# Tuning a minibinder against a Nitratifractor ERCC4 domain protein

The target is an ERCC4 domain-containing protein from Nitratifractor, possibly just one domain of it. The binding site combines a helical face, a strand and a loop, mixing hydrophobic patches with many basic side chains.

Target sequence: MPVIAEGTPPTRLVFTFPEDWRVSKFDASSFYRDRVQWLEGMKAVDILAAHDDLLQLIEIKDFRGHSRQNLAKQQNGRLLNDVAKKFVDTFAAMIGAKRLGLEEFAPFYTLLCTREEAKVEVILFLERDLSEKALRHYKLTLADLTLKLRHLMSAYNVRCRVLDRRHLPASTPWKVK

Starting 75-residue minibinder: QRLTVGGYDLDNPPEKFKDSSTTLRNKKGNEMTLAAMAEGLVRFLENGDDEDDEFLDFLFDFDDDDFMDFLDSFR

Folding the sequences together gives this model.
């Protein structure tokens, strides 16, 4: 079973995918670090995941902790714009991987660039420490973030999701600890 | 002169959001019409109206998969 870890103990997040999924910790790949990043300012998502006709791009933002939570509130508009740029920069990197014929990324760029029936999902996995009042409004703030992200990504015909461990739909095929 | 949120006009909503005969059910067995659900969400998105305790209580126990499906309908 593919396993991707993000962060350091004790708050490390561990994503576990079904065995037949193709998964990459993309921002740790040599292609990203040694080629994509030569152009100053290029970003990338944390995880590429693919199965059948589904491609998922997953960006992880972990704001657990007092300073992290306060920073996210101050920069909420910037957060979504930065996340959207990471998705778009990853699209550009996949075009590059396809043109270079990099077999490692073929499952991902084939779904993104070649198969018209493929579903592309961009996922912001957003962990936060939430007060009791914030938990009461959770789904409303989730909807706000999701629809704003959808607007930012409107040129790309993708499905947008904002998720965390507390609000992980039962249909989600992978698990996070 | 018309209010719009996410492409949704509160005074003239899309036909699917005028449906007061279709109900959504949360995990506690409470029901809310699709129309009422859409109105509650749009009021929050447009004006920050988060003081409807009945709506908030319904959402708190609403299934996550169903909520994601509902949000998809705002396209």
């Amino acid at each position: 079973m593919p396993v991707i870890a993000e962060g350091t103990p004790p708050t490390r997040l561990v994503f576990t995918f079904p065995e037949d999924w193709r998964v990459s910790k993309f921002d740790a790949s040599s292609f990203y670090r040694d080629r994509v990043q030569w152009l100053e300012g290029m970003k990338a998502v944390d995880i590429l995941a693919a199965h059948d006709d589904l491609l998922q791009l997953i960006e992880i933002k972990d704001f657990r902790g007092h300073s992290r939570q306060n920073l996210a509130k101050q920069q909420n508009g910037r957060l979504l714009n930065d996340v959207a740029k990471k998705f778009v920069d990853t699209f550009a990197a996949m075009i590059g991987a396809k043109r270079l014929g990099l077999e490692e990324f073929a499952p991902f760029y084939t779904l993104l660039c070649t198969r018209e029936e493929a579903k592309v999902e961009v996922i912001l996995f957003l962990e936060r420490d939430l007060s009791e009042k914030a938990l009461r409004h959770y789904k409303l703030t989730l909807a706000d973030l999701t629809l704003k992200l959808r607007h930012l990504m409107s040129a790309y015909n993708v499905r947008c999701r904002v998720l965390d461990r507390r609000h992980l739909p039962a249909s989600t095929p992978w698990k996070v600890k | 002169q018309r209010l719009t949120v996410g492409g949704y006009d509160l005074d003239n909503p899309p036909e699917k959001f005028k449906d007061s005969s279709t109900t959504l059910r949360n995990k506690k067995g409470n029901e809310m019409t699709l129309a009422a659900m859409a109105e509650g969400l749009v009021r929050f998105l447009e004006n920050g109206d988060d003081e409807d305790d009945e709506f908030l209580d319904f959402l708190f126990d609403f299934d996550d998969d169903d909520f994601m499906d509902f949000l998809d309908s705002f396209r």

All structures and binding changes here are computational predictions, not experimental observations. Residues numbered up to 75 are the binder's, and those above 130 are the target's. Each variant builds on the best design so far, initially the starting sequence.

## 1. Leu59Trp

Leu59, in the binder's second helix, lies against target Lys139 and Leu140, with a backbone hydrogen bond to Lys139. The Leu59Trp mutant is predicted to bind about as avidly as the best design so far. Tryptophan keeps only the Leu140 contact, so its bulk seems tolerated but unrewarded.

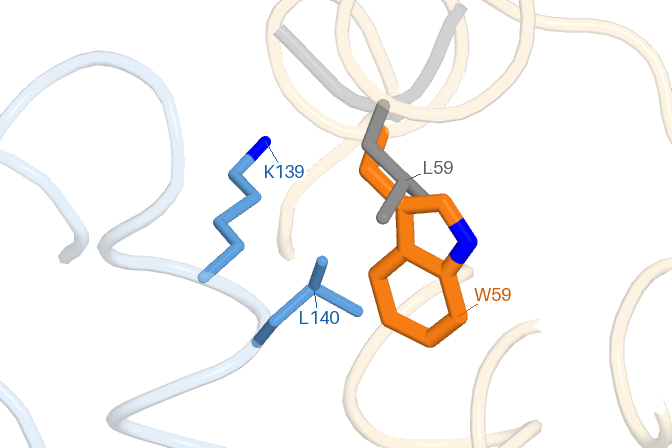
Leu59Trp beside Lys139 and Leu140, with the old side chain gray, the new one orange and target residues blue. In every panel, a dashed line is a polar contact in that particular model; the text goes by what most predictions agree on, which may be fewer bonds.

## 2. Leu45Lys and Asp57Gln

Leu45, in the first helix, rests on target Asp144, while second-helix Asp57 forms a salt bridge with Arg136. This variant's predicted affinity sinks far below that of the best design so far. No reliable binding arrangement emerges. Losing leucine's packing, aspartate's charge or both could be responsible.

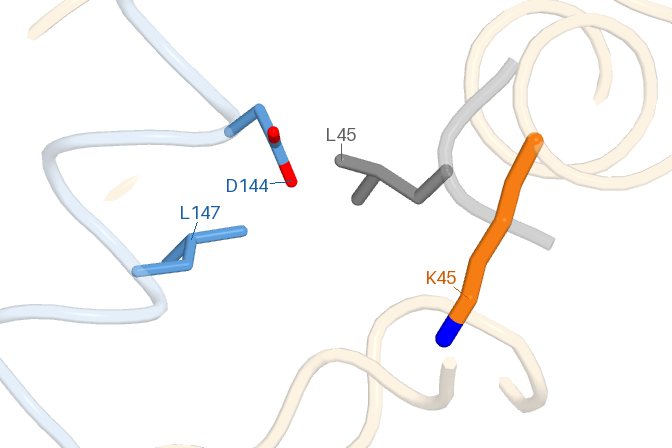
Leu45Lys overlaid on the earlier design's pose, near Asp144 and Leu147.

## 3. Gly6Ala and Asp50Gly

Both positions are in loops. Gly6 grazes target His151, and Asp50 contacts His137, including through a backbone hydrogen bond. Should the binder carry both mutations, its affinity is expected to hold steady. Ala6 reaches Leu147, while Gly50 nearly lets go of His137. Either both changes are minor or they cancel.

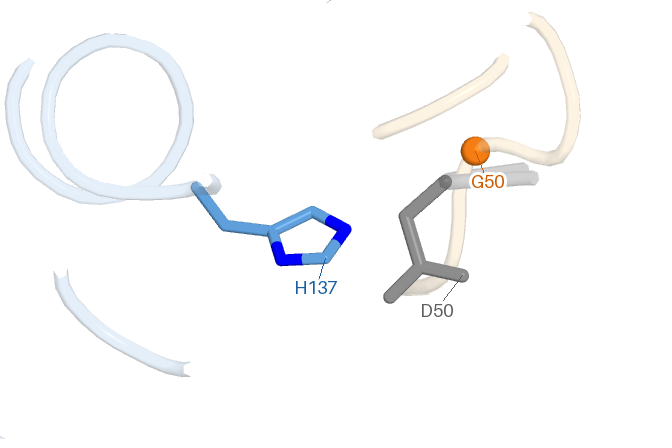
Asp50Gly beside His137.

## 4. Phe55Asn and Phe62Tyr

Second-helix Phe55 covers target Leu140, and loop residue Phe62 makes a backbone hydrogen bond to Lys139. The short version: much worse predicted binding. The complex cannot be modelled with confidence. Small, polar asparagine is plausibly a poor partner for leucine, though tyrosine's added hydroxyl may also matter.

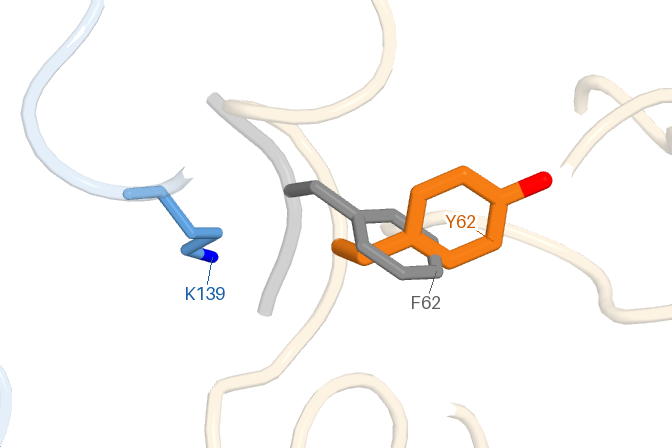
Phe62Tyr beside Lys139.

## 5. Phe67Ile and Asp72Gln

In the third helix, Phe67 nestles against target Lys139, Leu142 and Ala143, while Asp72 pairs with Arg150, Arg159 and Arg161. The mutant is expected to bind far less avidly than the best design so far. Its placement becomes uncertain. Isoleucine lacks the ring's broad surface, and neutral glutamine cannot balance clustered arginines; either could hurt.

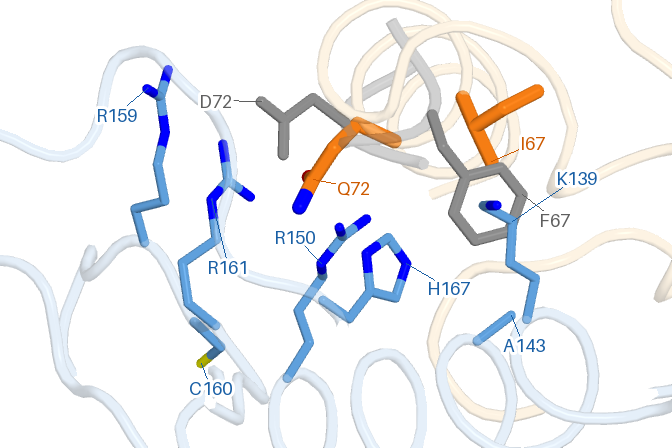
Phe67Ile and Asp72Gln overlaid on the earlier pose, near Lys139, Ala143, Arg150, Arg159 and Arg161.

## 6. Leu45Ser and Asp50Glu

Leu45 leans on target Asp144, and Asp50 on His137. This variant's computed affinity drops far below that of the best design so far. No dependable pose results. Since position 50 accepted glycine in variant 3, suspicion falls on replacing hydrophobic Leu45 with a polar residue.

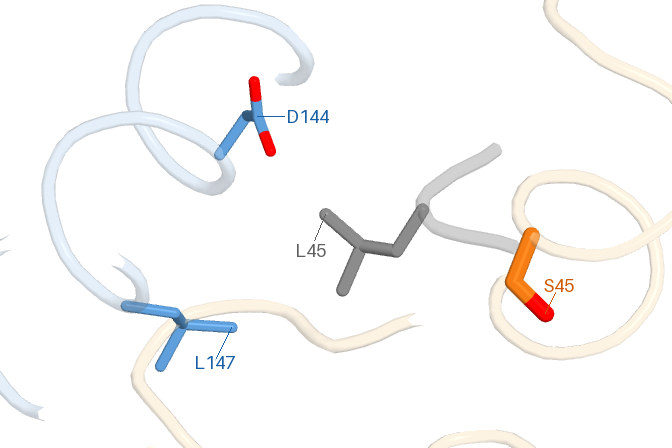
Leu45Ser overlaid on the earlier pose, near Asp144 and Leu147.

## 7. Gly6Ala and Phe44Tyr

Gly6 just brushes target His151, while first-helix Phe44 sits against Leu140 and Thr141. With both mutations, affinity is predicted to rise, making this the best design so far. Ala6 contacts Leu147, and Tyr44 stays on Leu140 but leaves Thr141. Alanine's added hydrophobic contact and tyrosine's more polar ring might each help; neither is tested alone.

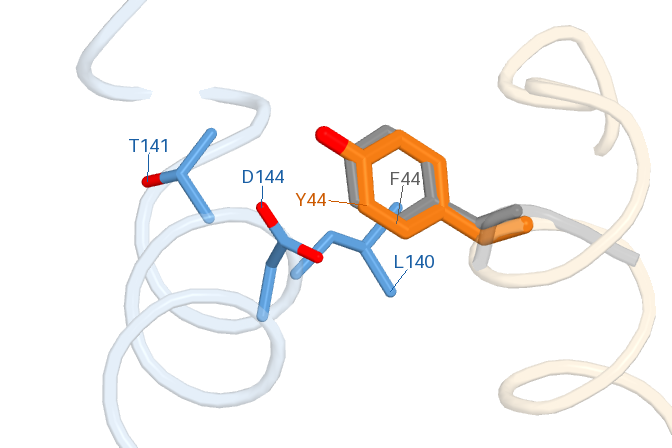
Phe44Tyr beside Leu140, Thr141 and Asp144.

## 8. Asp53Glu

Asp53, in the second helix, forms a salt bridge with target Arg136. In short, no real change in binding is predicted, and the mutation is not kept. Glutamate preserves the bridge and adds a backbone hydrogen bond to Arg136, while Asp50 loses a hydrogen bond to His137. Either acid apparently suits this flexible arginine.

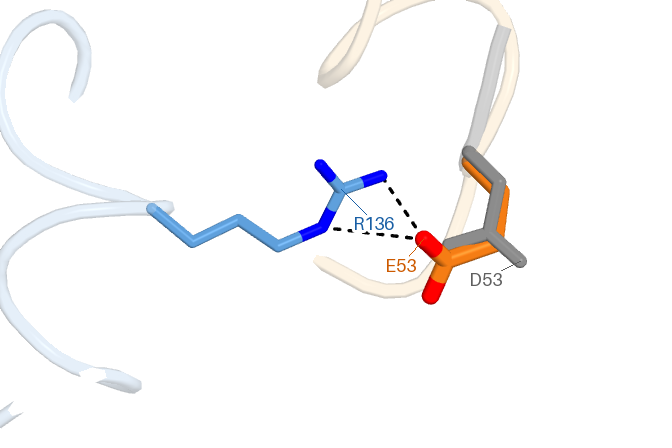
Asp53Glu beside Arg136.

## 9. Asp57Val and Asp64Glu

Asp57 pairs with target Arg136. Third-helix Asp64 pairs with Lys139, hydrogen-bonds to His167 and touches Pro169. The mutant is predicted to bind much less avidly than the best design so far. The model finds no convincing fit. Valine removes a charge, and glutamate may be too long for aspartate's niche.

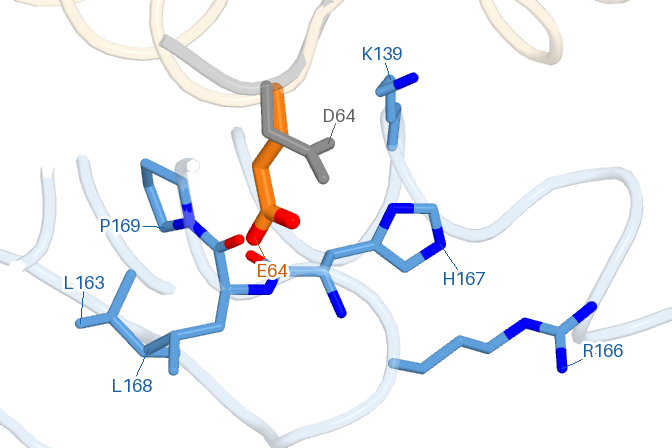
Asp64Glu overlaid on the earlier pose, near Lys139, His167 and Pro169.

## 10. Asp64Thr and Leu71Gln

Asp64 links target Lys139 and His167. Third-helix Leu71 lies on Ala143 and Thr146, with a backbone hydrogen bond to Arg150. This variant's modelled affinity sinks well below that of the best design so far. Thr64 touches Leu168 and Pro169 but forfeits aspartate's polar bonds, and Gln71 loses Thr146. Lost charge pairing and poorer hydrophobic packing may both contribute.

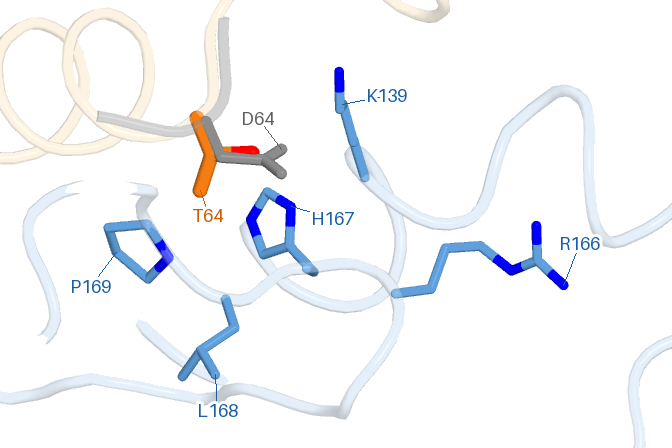
Asp64Thr beside Lys139, His167, Leu168 and Pro169.

## 11. Tyr44Ile and Phe60Leu

Tyr44 rests on target Leu140, while second-helix Phe60 only skims Leu135 and Lys139. Should the binder carry both mutations, its predicted affinity falls sharply. No trustworthy complex emerges. Position 44 may need a ring to cover Leu140, or Phe60 may support the binder's own fold.

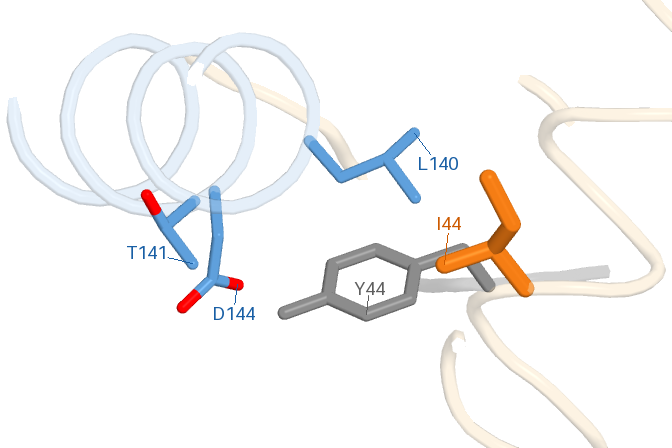
Tyr44Ile overlaid on the earlier pose, near Leu140, Thr141 and Asp144.

## 12. Glu46Leu and Asp53Glu

First-helix Glu46 has no lasting target contact, while Asp53 pairs with Arg136. The short version: better predicted binding, and a new best design so far. Glu53 keeps the salt bridge, and Leu46 remains out of contact. Asp53Glu alone was neutral, which points to Glu46Leu or the combination. The contacts do not explain the gain, although leucine might stabilize the helix.

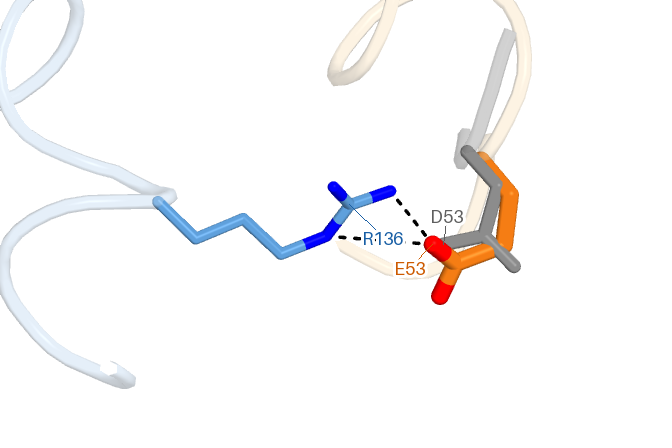
Asp53Glu beside Arg136.

## 13. Leu71Val and Phe74Ala

Leu71 covers target Ala143 and Thr146, and Phe74, in the terminal loop, covers Leu147. The mutant is expected to bind far less avidly than the best design so far. Val71 trades Thr146 for Leu147, and Ala74 retains only a backbone hydrogen bond to Arg150. Shrinking both side chains probably leaves this helical face underpacked.

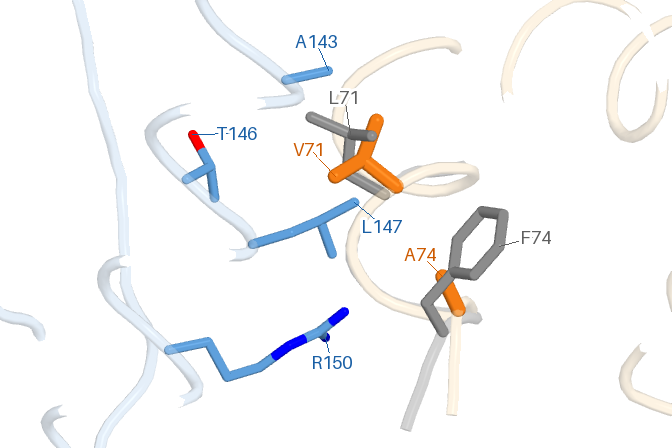
Leu71Val and Phe74Ala beside Ala143, Thr146, Leu147 and Arg150.

## 14. Met68Phe

Met68, in the third helix, lies against target Arg161, Leu163 and Pro169. This variant's predicted affinity rises above that of the best design so far, and it takes over that role. Phenylalanine keeps the same partners, and binder Asp69 gains a salt bridge to Arg161. A rigid, flat ring likely fills this space between strand and loop better than flexible methionine.

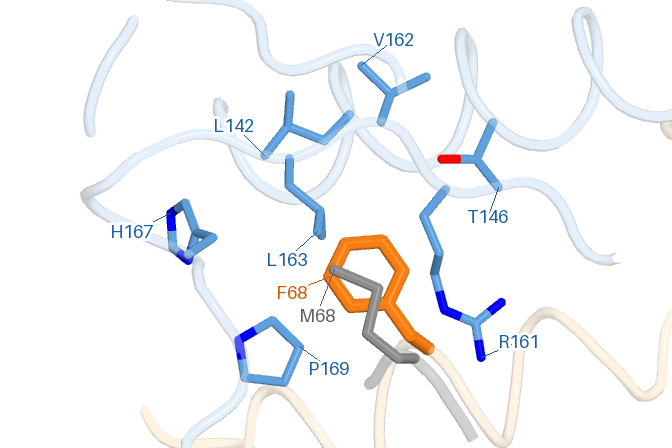
Met68Phe beside Arg161, Leu163 and Pro169.

## 15. Glu53Asp and Phe62Leu

Glu53 pairs with target Arg136, and Phe62 makes a backbone hydrogen bond to Lys139. With both mutations, affinity is expected to stay level, so neither is kept. Both interactions survive, suggesting that position 62 can do without its ring. The Asp69 salt bridge disappears, so it may not be essential.

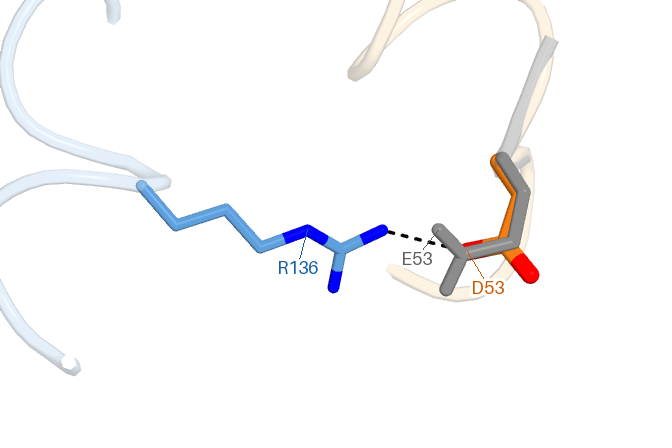
Glu53Asp beside Arg136.

## 16. Leu71Met

Leu71 fits against target Ala143 and Thr146. In brief, binding is predicted to be worse. Methionine keeps Ala143 but exchanges Thr146 for Leu147, and the Asp69 salt bridge is lost. Glutamine and valine also lost Thr146, so leucine's particular shape seems to matter beyond its hydrophobicity.

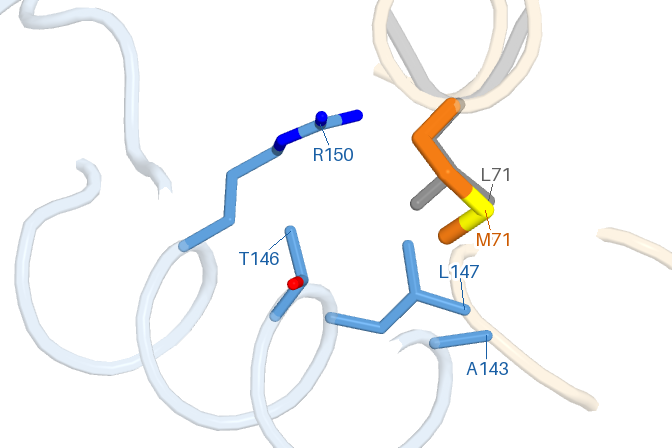
Leu71Met beside Ala143, Thr146, Leu147 and Arg150.

## 17. Leu45Met and Phe67Ile

Leu45 touches target Asp144, while Phe67 lies on Lys139 and Ala143. The mutant is predicted to bind much less avidly than the best design so far. Met45 keeps Asp144 and adds Leu147, but Ile67 merely grazes Leu142, and binder Arg2 loses its salt bridge to Asp144. The missing ring is a likely culprit, though methionine cannot be cleared.

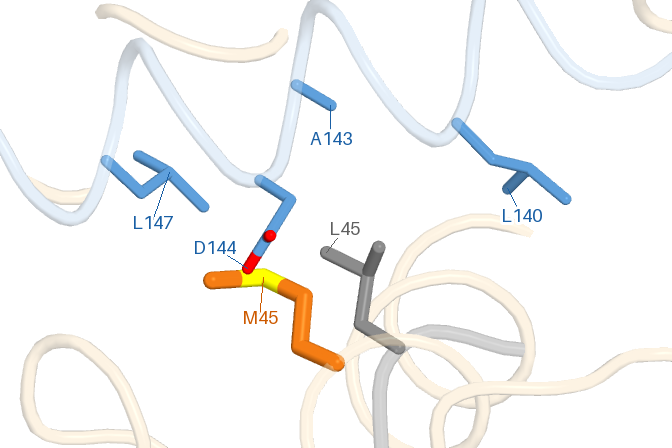
Leu45Met beside Leu140, Ala143, Asp144 and Leu147.

## 18. Phe67Asn and Asp72Trp

Phe67 presses on target Lys139 and Ala143, and Asp72 engages Arg150, Arg159 and Arg161. This variant's computed affinity sinks far below that of the best design so far. No credible pose is found. As in variant 5, a ring and a charge disappear together, so their effects cannot be separated.

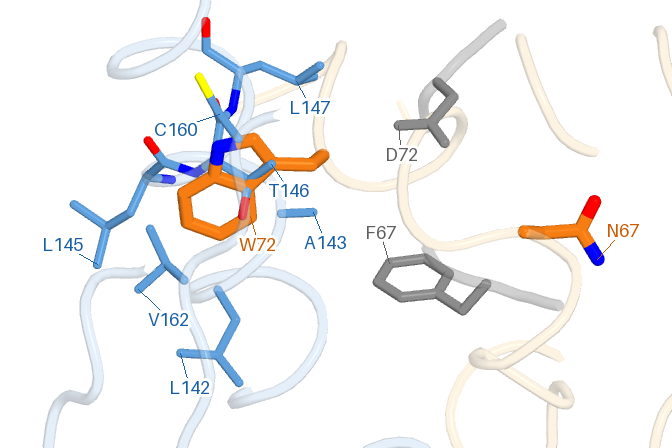
Phe67Asn and Asp72Trp overlaid on the earlier pose, near Leu142, Ala143, Thr146 and Leu147.

## What this target wants from a binder

The overall best is variant 14, carrying Gly6Ala, Phe44Tyr, Glu46Leu, Asp53Glu and Met68Phe. It has a confidently modelled interface and is predicted to bind far better than the start.

Final sequence: QRLTVAGYDLDNPPEKFKDSSTTLRNKKGNEMTLAAMAEGLVRYLLNGDDEDEEFLDFLFDFDDDDFFDFLDSFR

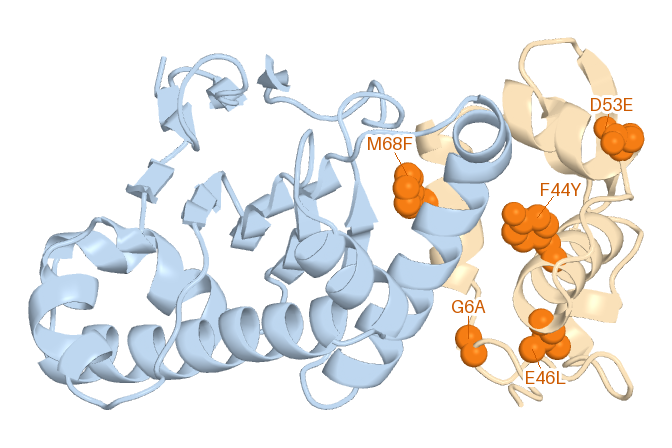
The final complex, with the target pale blue, the binder pale orange and side chains differing from the start as orange spheres.

The predictions favor well-fitted hydrophobic side chains along the target helix: rings at binder positions 44 and 55 over Leu140, Leu45 beside Asp144, Phe67 and Leu71 around Ala143, and Phe74 on Leu147. At position 68, phenylalanine is preferred to methionine against Arg161, Leu163 and Pro169.

They also favor acids facing the target's basic residues: Asp57 and either acid at position 53 for Arg136, Asp64 for Lys139 and His167, and Asp72 for the arginine cluster. Asp65, never varied, hydrogen-bonds to Ala170 and Ser171.

Positions 50, 59 and 62 tolerate some substitutions. The predictions argue against neutralizing the interface acids, making the hydrophobic anchors smaller or more polar, and replacing Leu71 even with methionine. Most of these warnings come from paired mutations, so they are less certain for any single position.